Scientist: The target is a glutamine amidotransferase domain-containing protein from Candidatus Rokubacteria bacterium.

Target sequence: MEVARVGIVGDFDAGYEIHHTSDRALAQLGLRPQWVASSEVSAQRPEERLAGYAGLLIAPASRPYRSIAGVHAAIRFARERGVPLVGT

Starting nanobody, numbered sequentially along the chain: QVQLQESGGGLVQTGGSLRLSCKASGRTDLLGSMAWSRQAPGKQREFVASIDLYDGDTYYSGSVKGRFTVSRDNAKETVYLQMNDLKPEDSAVYYCAASYATYEGSGDYPYYYWGRGTQVTVSS

Predicted starting complex, target first:
């Protein structure tokens, strides 16, 4: 039995409380939160990193994303492939 | 609501071995990952090793890969770091860390919960 994984696309900041509460909330729902840094998402082949998640969450930025192109690619990937997406 | 307590540090000669332990207490049922980091005097804290508590996948920094092994007990309450072939540059305070999230790869991901550290000193 596999726990559904949710990819949190964004750049985790321990000093930004919303990032920590997102982790806790997803875990409390029985989901497996997994952070995906914006720079880890390929603009050309986002599926290499994002395939397999049951859903994606775009984390709010406390600072400019390391790769805005990665964030845009994640949003496009979710829309084009029908993966549930929540943005903040 | 999670407390981490490291143990097993000490003095050891070059080439020797030590096994560190990190016991988690409190609301440990939601933890997704635990990790080891270290900090030598005057240096920045650096990632050593981590374990995903859902699937048991492990990750290592390049400087320790092949020499260190991270593992856990079945209850996910204790994580271990077996350190073999120790070198003077491994001397540091070793910290245990934990998070509700999981992380793929050997990165400097910020963890939320931290222990007080245990000193490892490797003499030549």
């Amino acid at each position: 039995m596999e726990v559904a994984r949710v990819g949190i696309v964004g750049d985790f900041d321990a000093g930004y409380e919303i990032h920590h509460t997102s982790d806790r909330a997803l875990a409390q729902l029985g989901l497996r939160p997994q952070w995906v840094a914006s720079s880890e998402v390929s603009a050309q082949r986002p599926e290499e990193r994002l395939a397999g998640y049951a859903g994606l969450l775009i984390a709010p930025a406390s600072r400019p994303y390391r790769s805005i192109a990665g964030v845009h690619a994640a949003i496009r990937f979710a829309r084009e492939r029908g993966v549930p997406l929540v943005g903040t | 609501q999670v407390q981490l307590q490291e143990s097993g540090g000490g003095l050891v000669q070059t080439g020797g071995s030590l096994r560190l332990s990190c016991k988690a207490s409190g609301r440990t049922d939601l933890l997704g990952s635990m990790a080891w980091s270290r900090q030598a005097p005057g240096k920045q804290r650096e990632f050593v090793a981590s374990i995903d508590l859902y699937d048991g996948d492990t990750y290592y920094s390049g400087s320790v890969k092949g020499r260190f092994t991270v593992s856990r007990d079945n209850a996910k309450e204790t994580v271990y770091l077996q350190m073999n072939d120790l070198k003077p540059e491994d001397s540091a305070v070793y910290y245990c860390a934990a998070s509700y999230a999981t992380y793929e790869g050997s990165g400097d991901y910020p963890y939320y919960y931290w222990g007080r550290g245990t000193q490892v000193t490797v003499s030549s």

Colleague: All structures and binding effects here are computed, not measured.

Scientist: Does D55->N, in the binder's CDR2, compromise recognition of the target?

Colleague: No, predicted recognition improves, and this variant becomes the reference. D55 forms a salt bridge with target R32, whereas neutral N55 has no lasting contact. That bridge seems dispensable, though the contacts don't explain the gain.

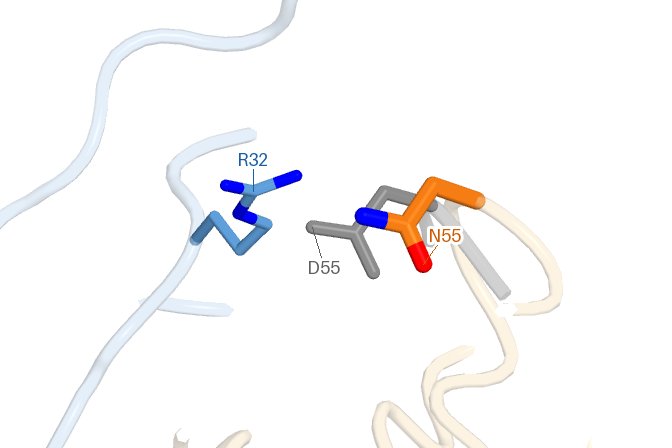
D55->N near target R32, with the old side chain gray, the new one orange and target residues blue. These views use one predicted model apiece and draw its polar contacts as dashes; the discussion ignores those that don't recur across predictions.

Scientist: How does R27->V, in CDR1, fare against the reference?

Colleague: About equally in the predictions, so R27 stays. The arginine only grazes target Q28, and valine makes no stable contact, so there is probably little to lose here.

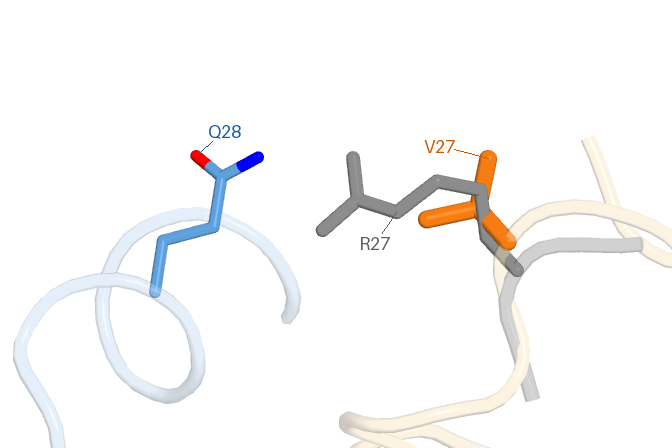
R27->V near target Q28.

Scientist: Should S106->P + Y109->H + P110->W, all in CDR3, be considered a gain-of-binding variant?

Colleague: Yes, it gains predicted binding and becomes the reference. Position 106 stays off the target, while H109 now brushes target F12. P110 rests against F12, but the larger W110 reaches both F12 and target W35. Binder T102 also gains a backbone hydrogen bond with W35. Covering more of this aromatic patch may help, but no single mutation can take the credit.

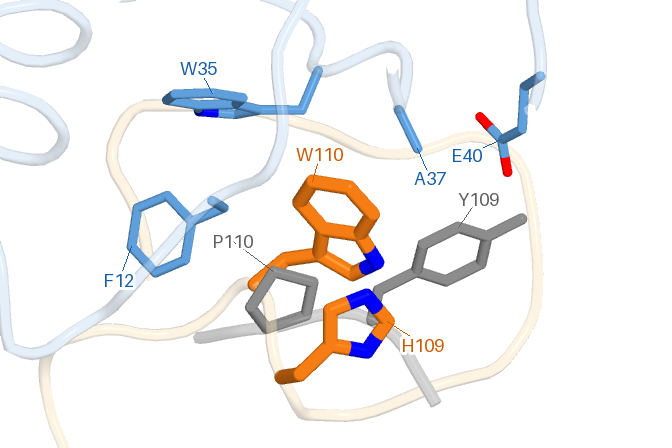
P110->W and Y109->H with target F12, W35, A37 and E40.

Scientist: Describe the binding consequence of Y111->E, also in CDR3.

Colleague: Decline, and a large one: no reliable complex is predicted. Y111 makes only slight contact with target F12, too little to explain this. Perhaps its ring supports the loop in a way that a charged glutamate cannot.

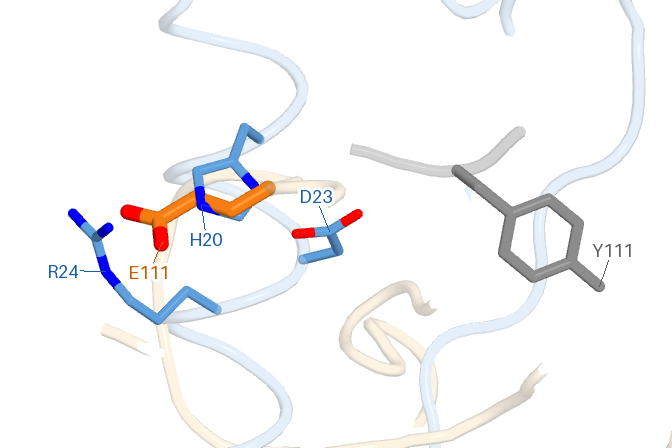
Y111->E laid onto the reference pose, with target H20, D23 and R24.

Scientist: Tell me what L31->W, in the binder's CDR1, does to affinity.

Colleague: It leaves predicted affinity about unchanged, and the reference stands. Neither leucine nor tryptophan holds a contact with the target, so the extra bulk apparently finds nothing to bind.

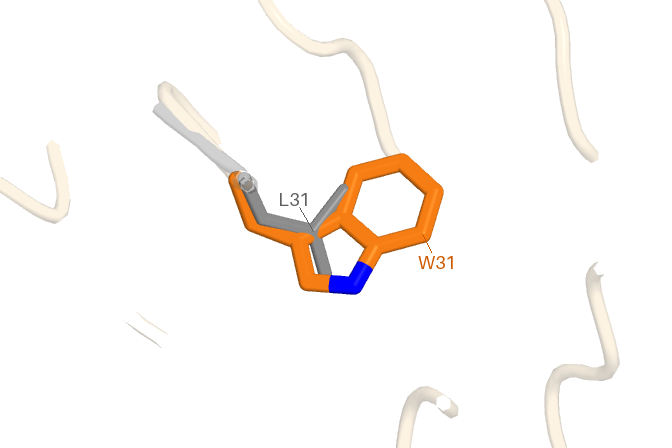
L31->W, with no target residue close enough to be drawn.

Scientist: Does E104->N, in CDR3, compromise recognition?

Colleague: No, predicted recognition is essentially unaffected, and E104 stays for now. Glutamate lies against target Q34 and forms a salt bridge with target R49, while the shorter asparagine merely skims Q34. Binder D52 also loses its bridge to target R32, and W110 its contact with target W35. The charge at 104 appears to contribute little overall.

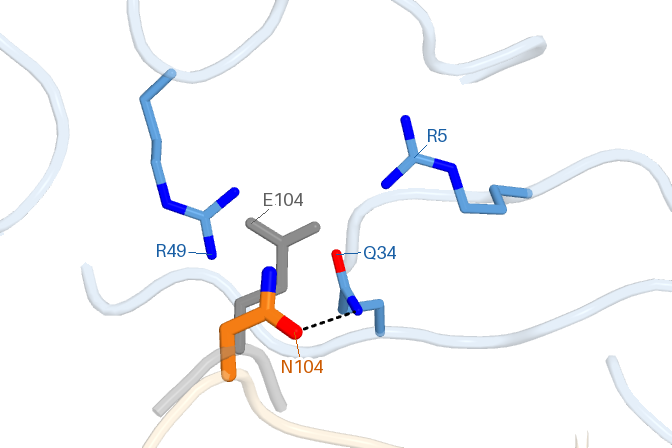
E104->N with target R5, Q34 and R49.

Scientist: How does Y54->E + Y100->M + E104->G, spanning CDR2 and CDR3, compare with the reference?

Colleague: It fares far worse, with no trustworthy predicted pose. In the reference, Y54 leans on target R32, E104 meets target Q34 and R49, and Y100 covers the target's helical H20, D23, R24 and A27. Losing that broad ring is a plausible cause, but the three effects can't be separated.

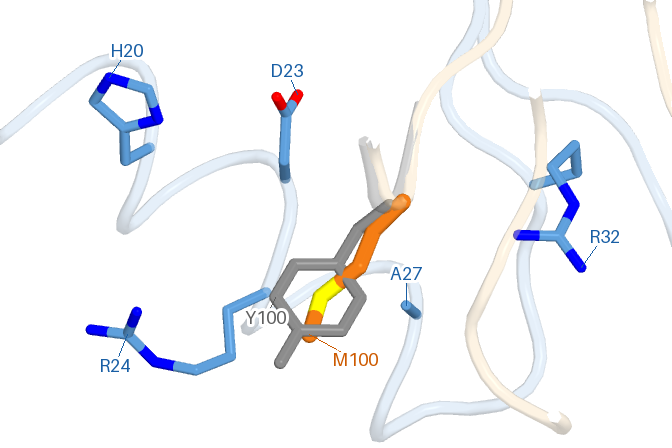
Y100->M with target H20, D23, R24, A27 and R32.

Scientist: Is Y112->Q, in CDR3, a gain-of-binding variant?

Colleague: No, it loses predicted binding. Tyrosine sits against target H20, and glutamine keeps that contact and adds a hydrogen bond. Yet binder Y100 loses H20, W110 loses target W35, and D52 loses its bridge to target R32. The new bond seems a poor trade for a ring that may position its neighbors.

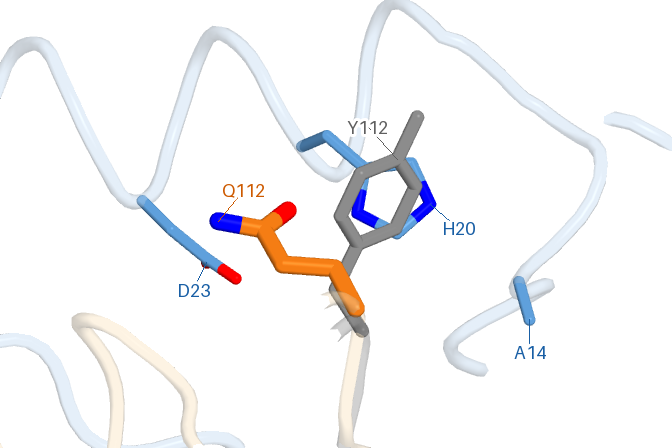
Y112->Q with target A14, H20 and D23.

Scientist: What is the consequence of H109->L?

Colleague: Decline, predicted to be steep. Histidine lightly touches target F12, and leucine lightly touches F12 and A14. The losses lie elsewhere in CDR3: Y100 leaves target H20, T102 loses its hydrogen bond to target Q34, and E104 stops packing against Q34. This suggests that position 109 influences how the whole loop sits.

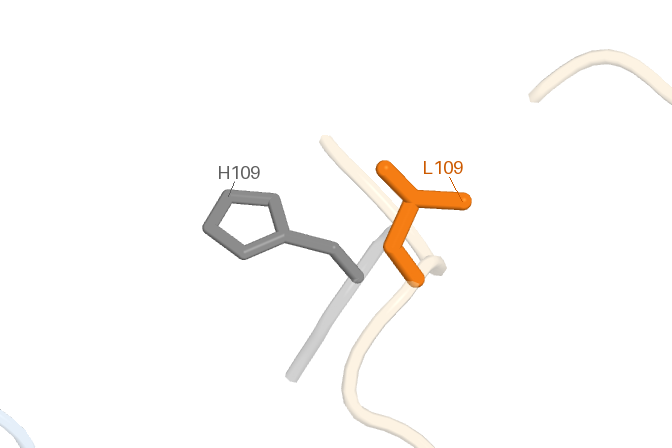
H109->L, with no target residue close enough to be drawn.

Scientist: What does A101->Y, in CDR3, do to affinity?

Colleague: It sharply lowers predicted affinity, leaving no dependable pose. Alanine nestles against target D23 and P33, between a helix and a strand. There is probably no room for a ring there.

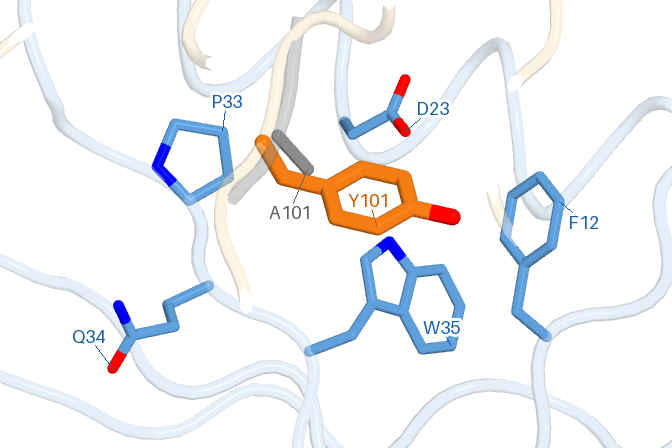
A101->Y laid onto the reference pose, with target F12, D23, P33, Q34 and W35.

Scientist: Does Y112->R compromise recognition?

Colleague: Yes, predicted recognition is compromised. Arginine keeps tyrosine's contact with target H20 and adds a salt bridge to target E17. However, binder Y100 and Y113 both stop packing against H20, and W110 loses target W35. As with glutamine, a new polar bond doesn't seem to repay the disturbed packing.

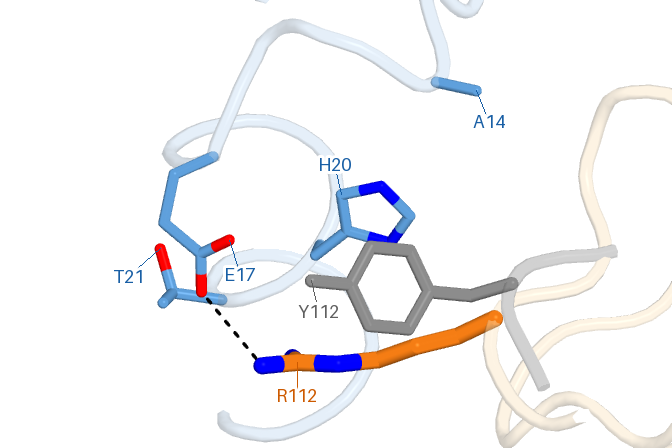
Y112->R with target A14, E17, H20 and T21.

Scientist: How does E104->L fare against the reference?

Colleague: Better in the predictions, and it becomes the reference. Leucine gives up the salt bridge but packs against both target Q34 and R49. Since asparagine makes no difference, removing the charge alone seems insufficient. The gain may come from nonpolar contact with the hydrocarbon portions of those long side chains.

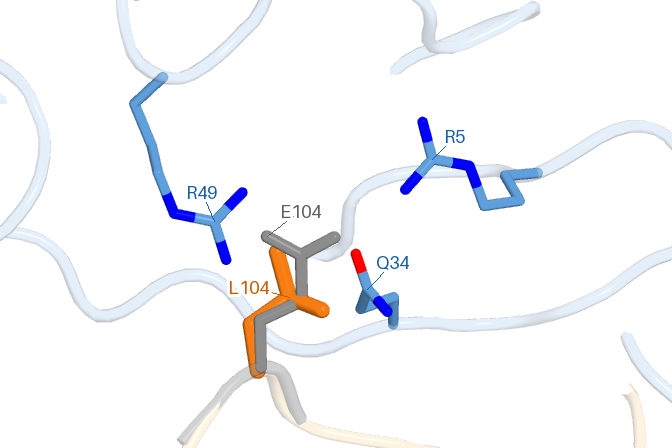
E104->L with target R5, Q34 and R49.

Scientist: Should W110->I count as a gain-of-binding variant?

Colleague: Yes, the predicted gain is large, and this is the new reference. Isoleucine contacts target F12 and W35 just as tryptophan does, while binder Y103 loses its contact with W35. The contacts alone don't account for the gain, though a compact, branched side chain may fit those rings more comfortably.

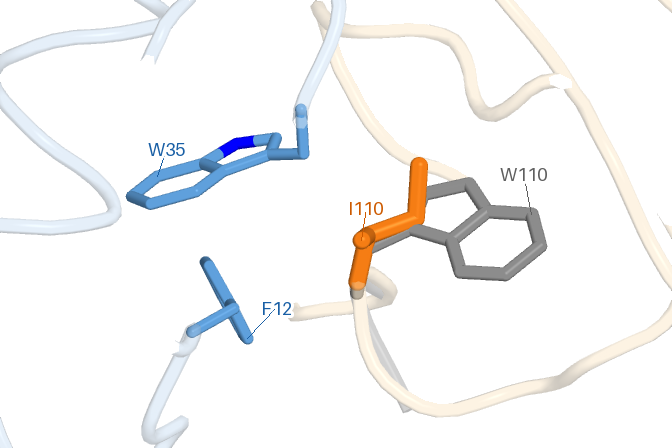
W110->I with target F12 and W35.

Scientist: Sum up the binding consequence of A101->W.

Colleague: Decline, and a severe one, with no convincing complex predicted. Tryptophan is even larger than tyrosine, which strengthens the inference that alanine's place against target D23 and P33 is too tight for bulk.

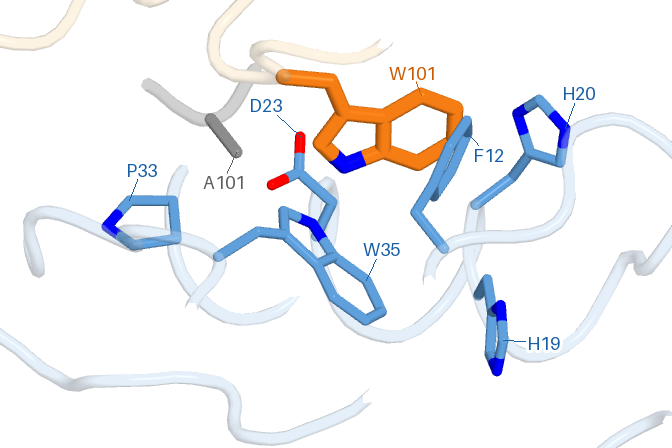
A101->W with target F12, H19, H20, D23, P33 and W35.

Scientist: Tell me what S99->W + T102->V + I110->T, all in CDR3, does to affinity.

Colleague: It greatly lowers predicted affinity, and the pose becomes uncertain. In the reference, S99 grazes target D23, I110 contacts target F12 and W35, and T102 hydrogen-bonds to target Q34 while pairing backbones with P33 and W35. Tryptophan could crowd the interface, valine lacks threonine's hydroxyl, and threonine at 110 is less suited to an aromatic patch. Any of these could contribute.

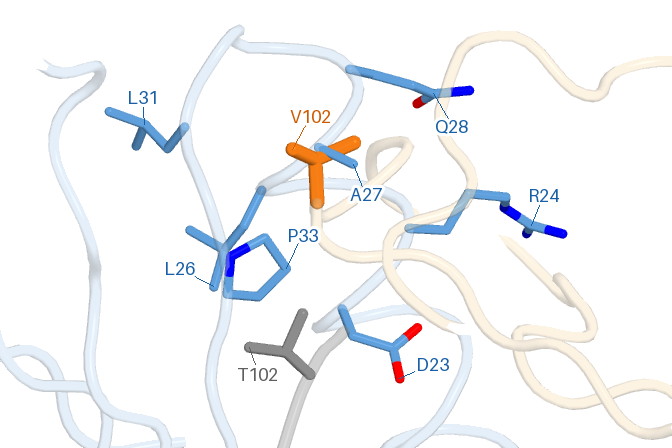
T102->V laid onto the reference pose, with target D23, R24, L26, A27, Q28, L31 and P33.

Scientist: Does L104->E + H109->Y + I110->A compromise recognition?

Colleague: Yes, predicted recognition is badly compromised. Position 104 now only skims target Q34 and R49, position 109 leaves target F12, and A110 keeps F12 but no longer reaches target W35. Binder T102 loses its backbone bond to W35, and Y103 trades its hydrogen bond and packing with target E40 for contact with W35. Reduced nonpolar packing may be responsible, but the mutations share the blame.

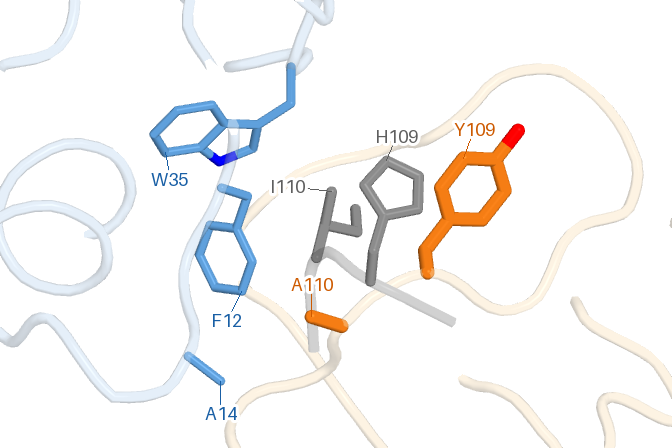
I110->A and H109->Y with target F12, A14 and W35.

Scientist: How does Y54->D compare with the reference?

Colleague: It is predicted to fare about equally, so Y54 stays. Aspartate replaces packing against target R32 with salt bridges to R32 and R5. Binder D52 also bridges to R5, and binder L30 and L31 gain backbone hydrogen bonds to R32, while Y100 loses target A27. The added bonds may only offset the lost packing and the cost of pulling charges away from water.

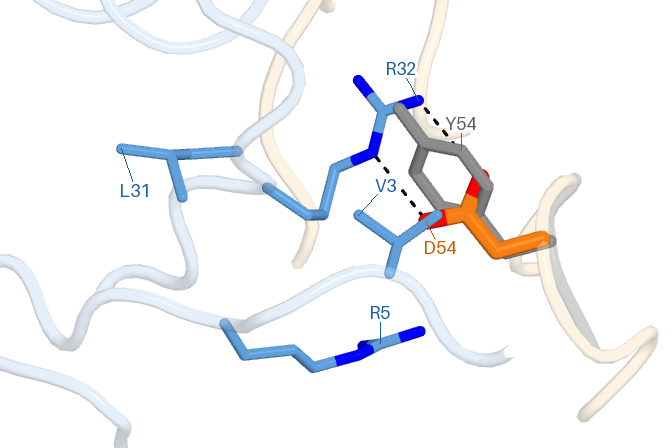
Y54->D with target V3, R5, L31 and R32.

Scientist: Is Y113->N, at the end of CDR3, a gain-of-binding variant?

Colleague: No, it loses predicted binding. Tyrosine both packs against target H20 and hydrogen-bonds to it, whereas asparagine holds no contact, probably being too short. Binder Y112 picks up target F12, but Y100 loses target H20 and A27.

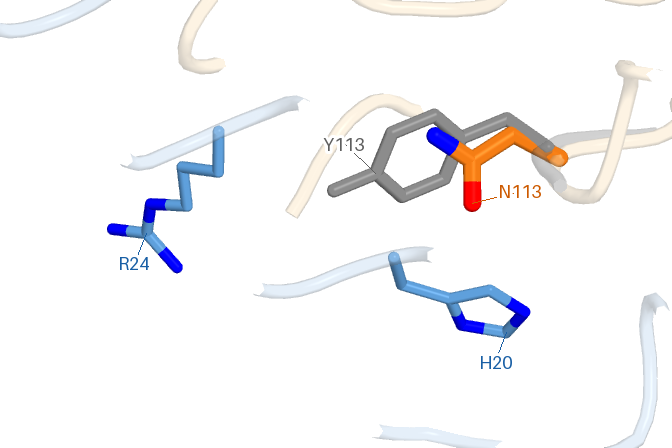
Y113->N with target H20 and R24.

Scientist: Which design is best overall?

Colleague: The one carrying D55->N + E104->L + S106->P + Y109->H + P110->I. It is predicted to bind far better than the start, with a confidently modelled interface.

Its sequence is: QVQLQESGGGLVQTGGSLRLSCKASGRTDLLGSMAWSRQAPGKQREFVASIDLYNGDTYYSGSVKGRFTVSRDNAKETVYLQMNDLKPEDSAVYYCAASYATYLGPGDHIYYYWGRGTQVTVSS

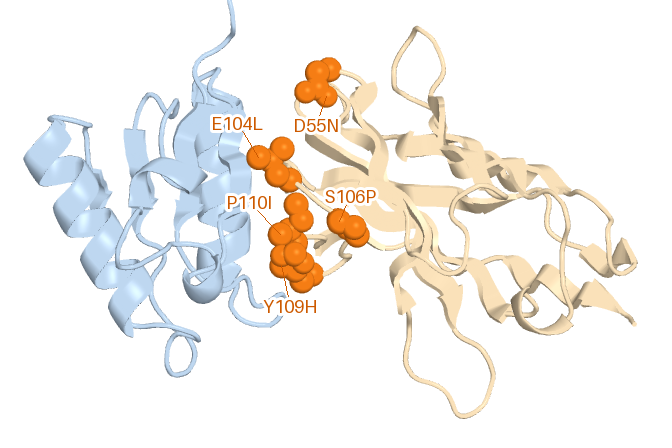
The final complex, with the target pale blue, the binder pale orange and side chains that differ from the start as orange spheres.

Scientist: So what does this target want from a binder?

Colleague: The predictions favor an interface carried mainly by CDR3. Binder tyrosines 100, 112 and 113 gather around the target's H20 helix. A small A101 fits against target D23 and P33, T102 pairs with the target's strand from P33 to W35, and Y103 hydrogen-bonds to target E40. Medium-sized nonpolar side chains suit two sites: isoleucine at 110 against target F12 and W35, and leucine at 104 against target Q34 and R49. At the edge, binder L30 meets target A27 and Q28, while position 54 accepts tyrosine or aspartate against target R32.

They also favor keeping H109 and Y111, despite their slight contacts. Avoid bulky rings at 101, leucine at 109, glutamate at 111, and trading the tyrosines at 112 or 113 for flexible or short polar side chains. Added salt bridges bring no predicted gain in these variants, so well-fitted packing looks the better priority.